The target is the HTH-type transcriptional regulator RutR from a BD1-7 clade bacterium.

Target sequence: MVRTRKAPADRRAQILQATFDLVTQQGYQSVSMRDVAARCGISKAAIYVYFPTKEALYNTVIQNALALRLQLIEAALTPDLPVYEQLFNVLHAVFHLTAYKSESMTSLIELSHVYAEAELAAHKLAIVQILTDIIASGEQQGGIQLPAQLASASDAAHLLIDAATGVAGTLDMHTDAPVDQQLRQKLSQLTSTFLCGWQSGTGHHR

Starting nanobody, numbered sequentially like the target: QVQLQESGGGLVQAGGSLRLSCAASGNIEGITYMGWYRQAPGKEREFVAAIFLTGVTKYADSVKGRFTISRDNAKNTVYLQMNSLKPEDTAVYYCASGFRTYWGQGTQVTVSS

In silico complex, binder last:
């Protein structure tokens, strides 16, 4: 037996996990292939057996991270909830920093722009489509009437996610209030404000 | 727009099995959700099961462990495997998409004791 060699999938997964950990802990610009190899206890050359280029390695790391993030967002969906709760839950899941306590989304986003721009764009579109579908169902059920300036539920979803992105950027990690509590407060305010502006006519008696 | 066509309903004895299918067609790009609802006579339409874009699934408590939702992406078709059927499962089963924006016409499932 050639040493207790694990299946290639086990080694490949080890390399991916080590790379993800290093990128999120110290930022991708300070991560070398030597660092990844050292973390795995293998040679740098052995990494290239599994990932022919640094680009291929980083692209795969990002694809896996984005897939998991979308799975967590979908796990937060409840199809029977009122539109307010559905929108709030999606936005919270998108910006929920505590789901990745040991990691920084900033490092992953920066890495994505360099090595996985198409995958990041597709991920953002998937999130926008979820919001679009929720808003459209609210229109169909009579709880949402979009103003004429918004041509579609898709336009409304883009506006909502852009506003939520800006709001999430105002979180203060240096106060006594936990970051998640701040996020929930701000998203509640945002979602309530948008739905107030999207209420049909004189009320909800449709 | 999106058209949904259900099939596979019918009459089955309690404890039996059925498999429902829902084929989606039309402008199906970007559909993030496909699922099943059911409506028994005199009752409101209730959630049964859903499958999302990444393959995450959700089930109503009343069917968990007995029903399985799955998807064939190549055929744009969602399936509901219904095992250990009970008379309480008797209903018209509707396929839905887009968080209940699009609906099929429904397929009858009748479970006799």
């Amino acid at each position: 037996m050639v040493r207790t060699r694990k299946a290639p999938a086990d080694r490949r997964a080890q390399i991916l996990q080590a790379t993800f950990d290093l990128v999120t802990q110290q930022g991708y610009q300070s991560v070398s292939m030597r660092d990844v190899a050292a973390r795995c206890g293998i040679s740098k050359a052995a990494i290239y057996v599994y990932f022919p280029t640094k680009e291929a390695l980083y692209n795969t790391v990002i694809q896996n991270a984005l897939a998991l993030r979308l799975q967590l967002i979908e796990a937060a969906l409840t199809p029977d909830l009122p539109v307010y709760e559905q929108l709030f839950n999606v936005l919270h899941a998108v910006f929920h920093l505590t789901a990745y306590k040991s990691e920084s989304m900033t490092s992953l986003i920066e890495l994505s722009h360099v090595y996985a721009e198409a995958e990041l764009a597709a991920h953002k579109l998937a999130i926008v489509q979820i919001l679009t579908d929720i808003i459209a169902s609210g229109e169909q059920q009579g709880g949402i009437q979009l103003p004429a300036q918004l041509a579609s539920a898709s336009d409304a979803a883009h506006l909502l996610i852009d506003a939520a992105t800006g709001v999430a950027g105002t979180l203060d990690m240096h106060t006594d209030a936990p970051v998640d509590q701040q996020l929930r407060q701000k998203l509640s305010q945002l979602t309530s404000t948008f739905l107030c502006g999207w209420q049909s006519g004189t009320g909800h008696h449709r | 727009q999106v058209q949904l066509q259900e099939s596979g309903g019918g009459l089955v004895q309690a404890g039996g099995s059925l498999r429902l299918s829902c084929a989606a067609s039309g402008n199906i790009e970007g559909i993030t959700y496909m699922g099943w609802y059911r409506q028994a006579p005199g009752k409101e339409r209730e959630f049964v099961a859903a499958i999302f874009l990444t393959g995450v699934t959700k089930y109503a408590d009343s069917v968990k462990g007995r029903f399985t939702i799955s998807r064939d992406n190549a055929k744009n078709t969602v399936y509901l495997q219904m095992n250990s059927l009970k008379p309480e499962d008797t209903a018209v089963y509707y396929c839905a998409s887009g968080f209940r924006t699009y609906w099929g016409q429904g397929t009858q499932v009748t479970v006799s004791s």

All structures and binding outcomes here are predicted, not measured.

## Mutant 1: L53R

Q: Binder L53, in CDR2, hydrogen-bonds through its backbone to target E74. Evaluate the effect of L53R on predicted affinity.

A: Predicted affinity increases, and this mutant becomes the parent sequence. R53 keeps the same bond and adds no contact, though longer-range attraction to the acidic E74 may help.

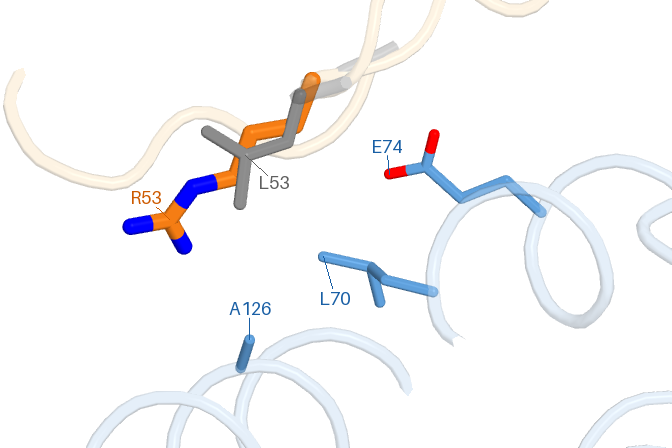
L53R near target L70, E74 and A126, with the old side chain gray, the new one orange and target residues blue. The close-ups each come from a single predicted structure, whose polar contacts are dashed; the text counts only contacts that most of the models share.

## Mutant 2: R100A

Q: Binder R100, in CDR3, grazes target P79, Q140 and Q141. Is R100A expected to increase affinity?

A: No; a decrease is expected, so R100 stays. A100 only brushes target S137 and Q140. Binder F99 gains contacts with target I130 and S137, but binder T101 stops packing against target Q140, suggesting that arginine helps position the loop.

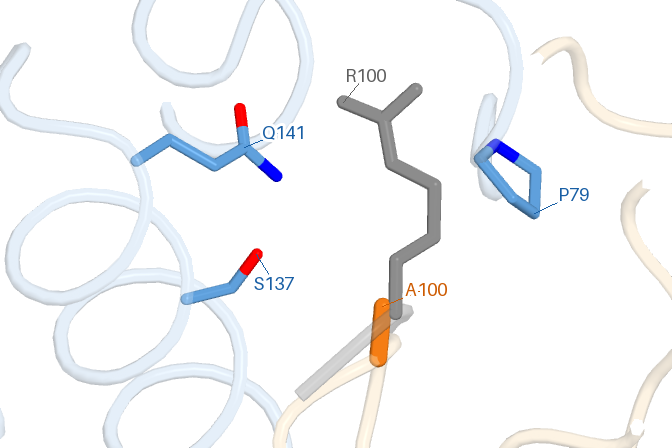
R100A with target P79, S137 and Q141.

## Mutant 3: R53F

Q: Binder R53 makes a backbone hydrogen bond to target E74. True or false: R53F would boost predicted affinity.

A: False; predicted affinity drops sharply. The bond disappears, as does binder Y33's packing against target P79. A rigid, uncharged ring probably sits poorly beside the glutamate.

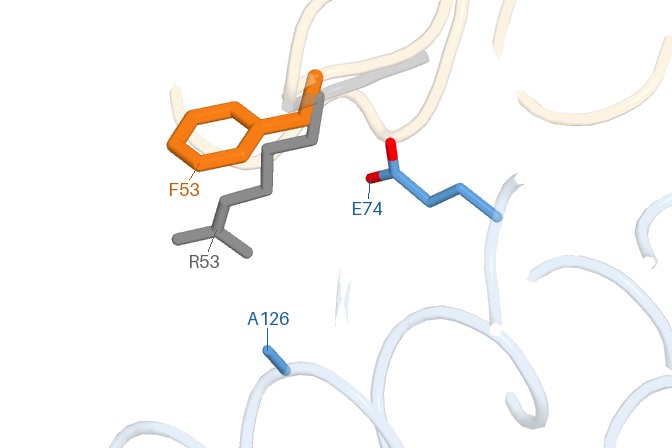
R53F with target E74 and A126.

## Mutant 4: G98Y

Q: Binder G98, in CDR3, lies lightly against target D133 and S137. Evaluate the effect of G98Y on predicted affinity.

A: Predicted affinity decreases greatly. No reliable binding arrangement emerges, perhaps because tyrosine is too long for the available space.

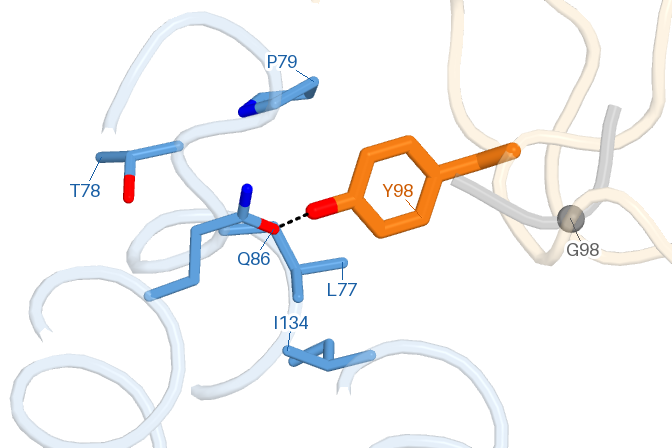
G98Y with target L77, P79, Q86 and I134.

## Mutant 5: K58I

Q: Binder K58, in CDR2, rests on target A75 and hydrogen-bonds to the backbones of A75 and L77. Is K58I expected to increase affinity?

A: No; a large decrease is expected. The binder's placement becomes uncertain. Isoleucine's side chain cannot donate hydrogen bonds to backbone carbonyls, which likely removes an anchor.

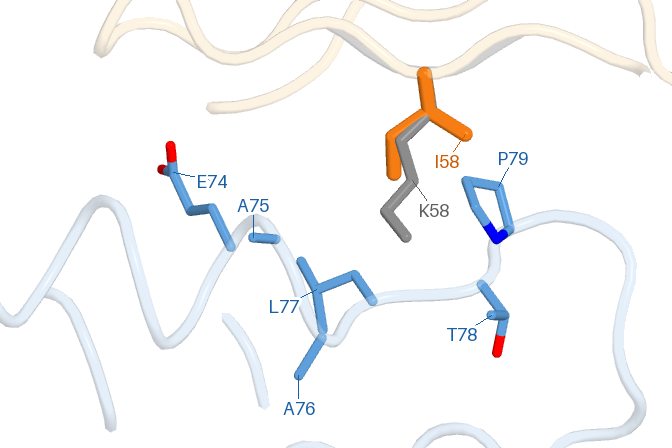
K58I overlaid on the parent complex, with target residues E74 through P79.

## Mutant 6: A50Y/R53K

Q: In CDR2, binder A50 has no consistent target contact, while R53's backbone bonds to target E74. True or false: A50Y/R53K would boost predicted affinity.

A: False; predicted affinity falls steeply, and the complex cannot be modelled reliably. Lysine preserves the charge, so crowding by tyrosine is plausible, but neither mutation is tested alone.

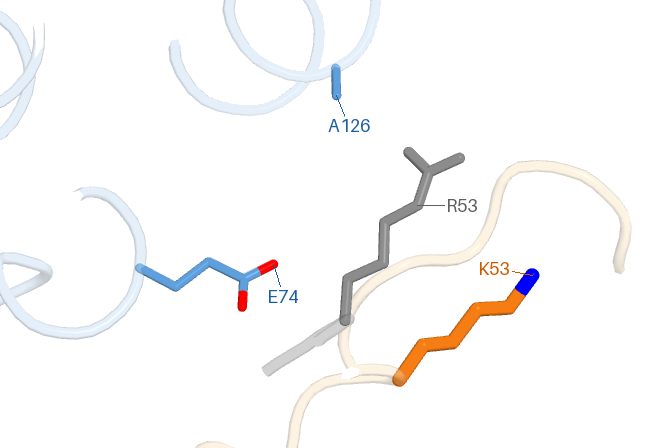
R53K with target E74 and A126.

## Mutant 7: G98D

Q: Binder G98 makes only glancing contact with target D133 and S137. Evaluate the effect of G98D on predicted affinity.

A: Predicted affinity decreases greatly. D98 packs against target D133, bringing together two negative charges that presumably repel.

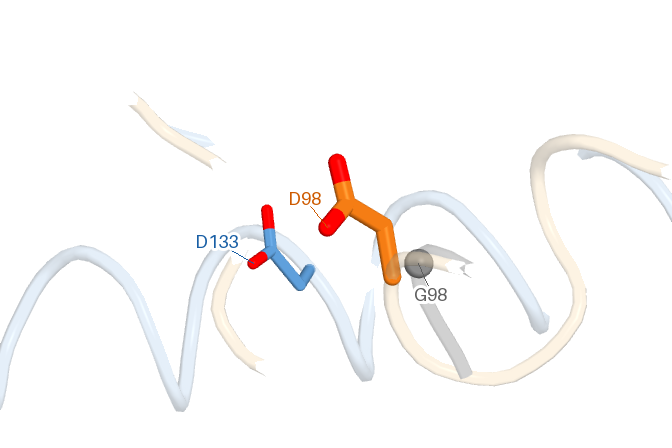
G98D with target D133.

## Mutant 8: G98H

Q: Binder G98 has no side chain and just skims target D133 and S137. Is G98H expected to increase affinity?

A: Yes, an increase is expected, and G98H joins L53R in the parent sequence. H98 packs against target D133, and binder R100 gains a backbone hydrogen bond to target S137. Histidine seems to fill the space without tyrosine's length or aspartate's negative charge.

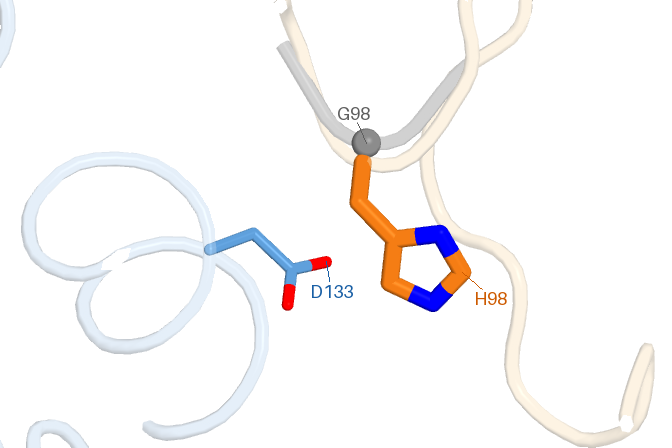
G98H with target D133.

## Mutant 9: G30D

Q: Binder G30, in CDR1, brushes target Q129. True or false: G30D would boost predicted affinity.

A: False; predicted affinity stays about level, and G30 remains. D30 only grazes target Q129 and D133, probably too loosely for its charge to matter.

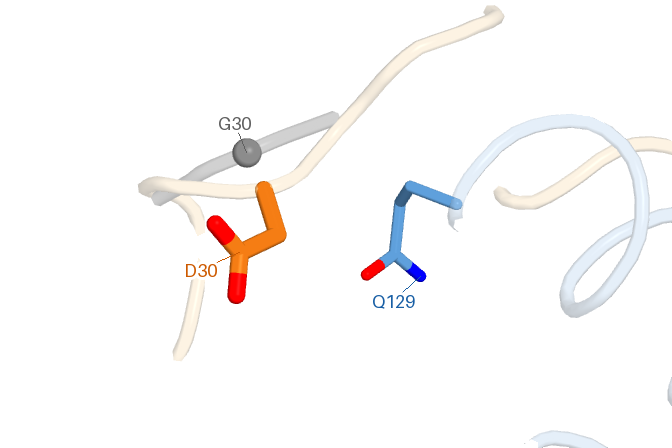
G30D with target Q129.

## Mutant 10: T54D/F99R

Q: Binder T54, in CDR2, packs against target L70, Q71 and E74, bonding to E74 through both backbone and side chain. Binder F99, in CDR3, lies against target D133 and I134. Evaluate the effect of T54D/F99R on predicted affinity.

A: Predicted affinity decreases greatly, with no dependable binding geometry. Aspartate may repel target E74, and arginine may suit the nonpolar I134 poorly; either could be responsible.

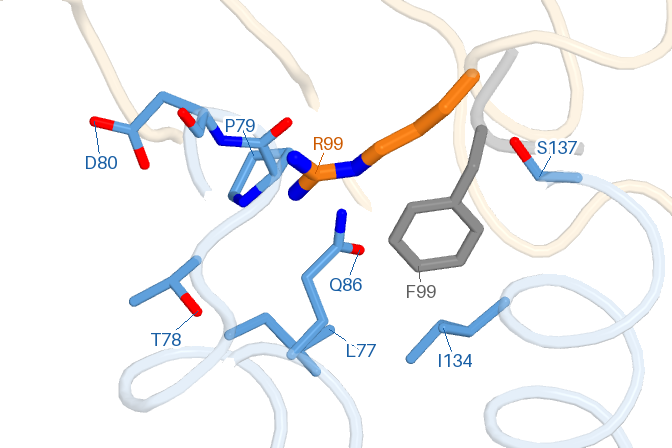
F99R overlaid on the parent complex, with target L77, P79, D80, I134 and S137.

## Mutant 11: F99R/T101L

Q: Binder F99 contacts target D133 and I134, while its CDR3 neighbour T101 skims target D133, A136, S137 and Q140. Is F99R/T101L expected to increase affinity?

A: No; a large decrease is expected. The binder again has no convincing placement. Sharing F99R with the previous mutant suggests that the phenylalanine matters, although its partner mutations could also do harm.

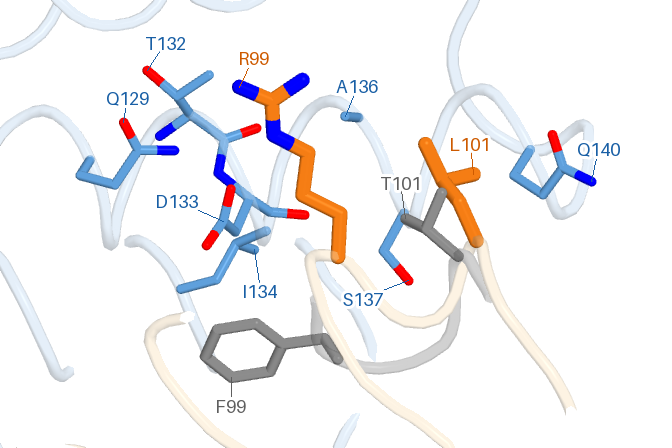
F99R/T101L overlaid on the parent complex, with target D133, I134, A136, S137 and Q140.

## Mutant 12: F52Y/G55R

Q: In CDR2, binder F52 packs against target E74, L77 and P79, and G55 grazes E74. True or false: F52Y/G55R would boost predicted affinity.

A: False; predicted affinity goes down. Y52 loses target P79, and R55 finds no lasting partner. Binder R53 and R100 lose their backbone bonds, and H98 its packing on target D133. Either mutation might shift the binder enough to disturb both loops.

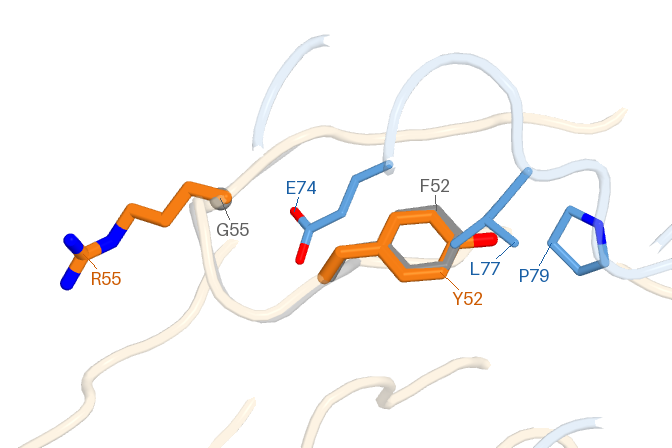
F52Y/G55R with target E74, L77 and P79.

## Mutant 13: V56H/T101H

Q: Binder V56, in CDR2, sits against target Q71, E74 and A75; binder T101 lightly touches target D133, A136, S137 and Q140. Evaluate the effect of V56H/T101H on predicted affinity.

A: Predicted affinity decreases greatly, and the modelled arrangement is unreliable. Either ring could crowd a target helix where a small, branched side chain fits.

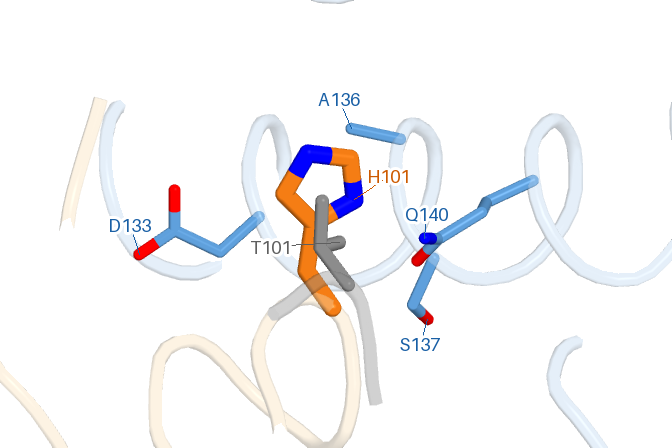
T101H with target D133, A136, S137 and Q140.

## Mutant 14: F99H

Q: Binder F99 rests against target D133 and I134. Is F99H expected to increase affinity?

A: No; a large decrease is expected. H99 keeps target D133 but loses I134, and binder R100 loses its backbone bond to target S137. This single mutation suggests that the site needs a hydrophobic ring, which a smaller, polar one cannot replace.

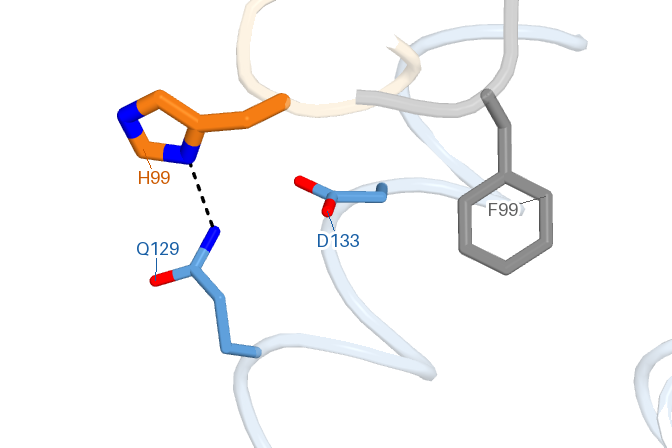
F99H with target Q129 and D133, the parent binder overlaid on the mutant complex.

## Mutant 15: A50T/F99Y

Q: Binder A50 brushes target P79, and binder F99 packs against target D133 and I134. True or false: A50T/F99Y would boost predicted affinity.

A: False; predicted affinity drops sharply, leaving no trustworthy model of the complex. Tyrosine's hydroxyl may be unwelcome in nonpolar surroundings, though threonine could instead crowd position 50.

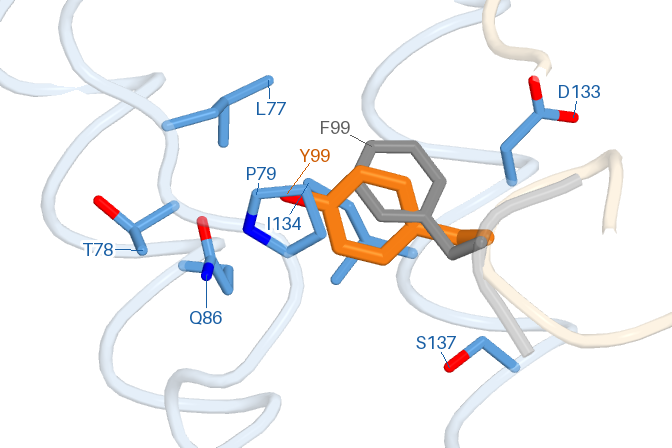
F99Y with target L77, P79, Q86, D133 and I134.

## Mutant 16: Y33D/M34V

Q: In CDR1, binder Y33 packs against target P79, while M34 has no consistent target contact. Evaluate the effect of Y33D/M34V on predicted affinity.

A: Predicted affinity increases, and both mutations enter the parent sequence. Neither new residue steadily touches the target. Binder F99 gains packing on target I130 and a backbone bond to S137, while binder R100 trades its S137 bond for one to target L81's backbone. Binder F47 and K58 stop packing against target P79 and A75, respectively. The pair may let CDR3 settle better, but their contributions cannot be separated.

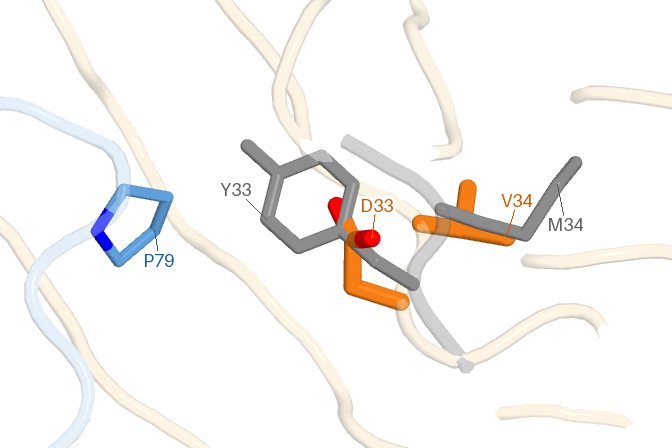
Y33D/M34V with target P79.

## Mutant 17: G30Q/F52W

Q: Binder G30 grazes target Q129 and D133; binder F52 lies against target E74, L77 and P79. Is G30Q/F52W expected to increase affinity?

A: No; a large decrease is expected. Q30 makes no steady contact. W52 keeps F52's packing and adds a hydrogen bond to target E74's backbone, and binder T101 packs against target Q140. However, binder F99 loses its contacts with target I130 and S137. The larger ring may displace CDR3, though G30Q could contribute.

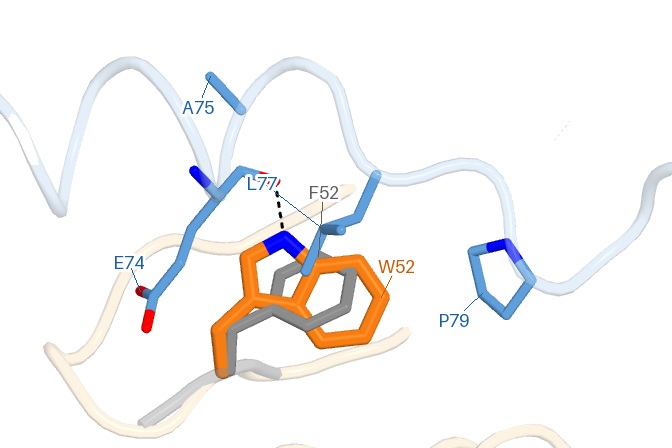
F52W with target E74, A75, L77 and P79.

## What the predictions favor

The best design is mutant 16, carrying Y33D/M34V/L53R/G98H. It is predicted to bind far better than the starting nanobody, through a confidently modelled interface.

Final sequence: QVQLQESGGGLVQAGGSLRLSCAASGNIEGITDVGWYRQAPGKEREFVAAIFRTGVTKYADSVKGRFTISRDNAKNTVYLQMNSLKPEDTAVYYCASHFRTYWGQGTQVTVSS

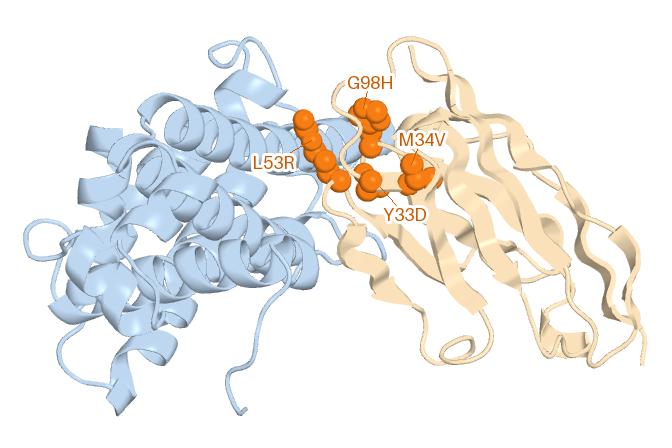
The final complex, with the target pale blue, the binder pale orange and side chains differing from the start as orange spheres.

Around target E74 and the following loop, the predictions favor keeping binder F52 against L77 and P79, with compact T54 and V56 on the helix. They prefer arginine at binder position 53, and K58 to hydrogen-bond to the target backbone at A75 and L77.

Around target D133, they favor a hydrogen bond from binder T32, a modest polar ring at binder position 98, and hydrophobic F99 against target L77, P79, I130 and I134. Binder R100 reaches the target backbone at P79 and L81, and T101's backbone bonds to target Q140. The binder's D33/V34 pair seems to help indirectly.

The predictions argue against phenylalanine at binder position 53, aspartate or tyrosine at 98, a polar replacement for F99, and removing the long, basic side chains at 58 and 100. Larger residues at 50, 52, 55, 56 and 101, and an acid at 54, also look risky, although that evidence comes only from double mutants.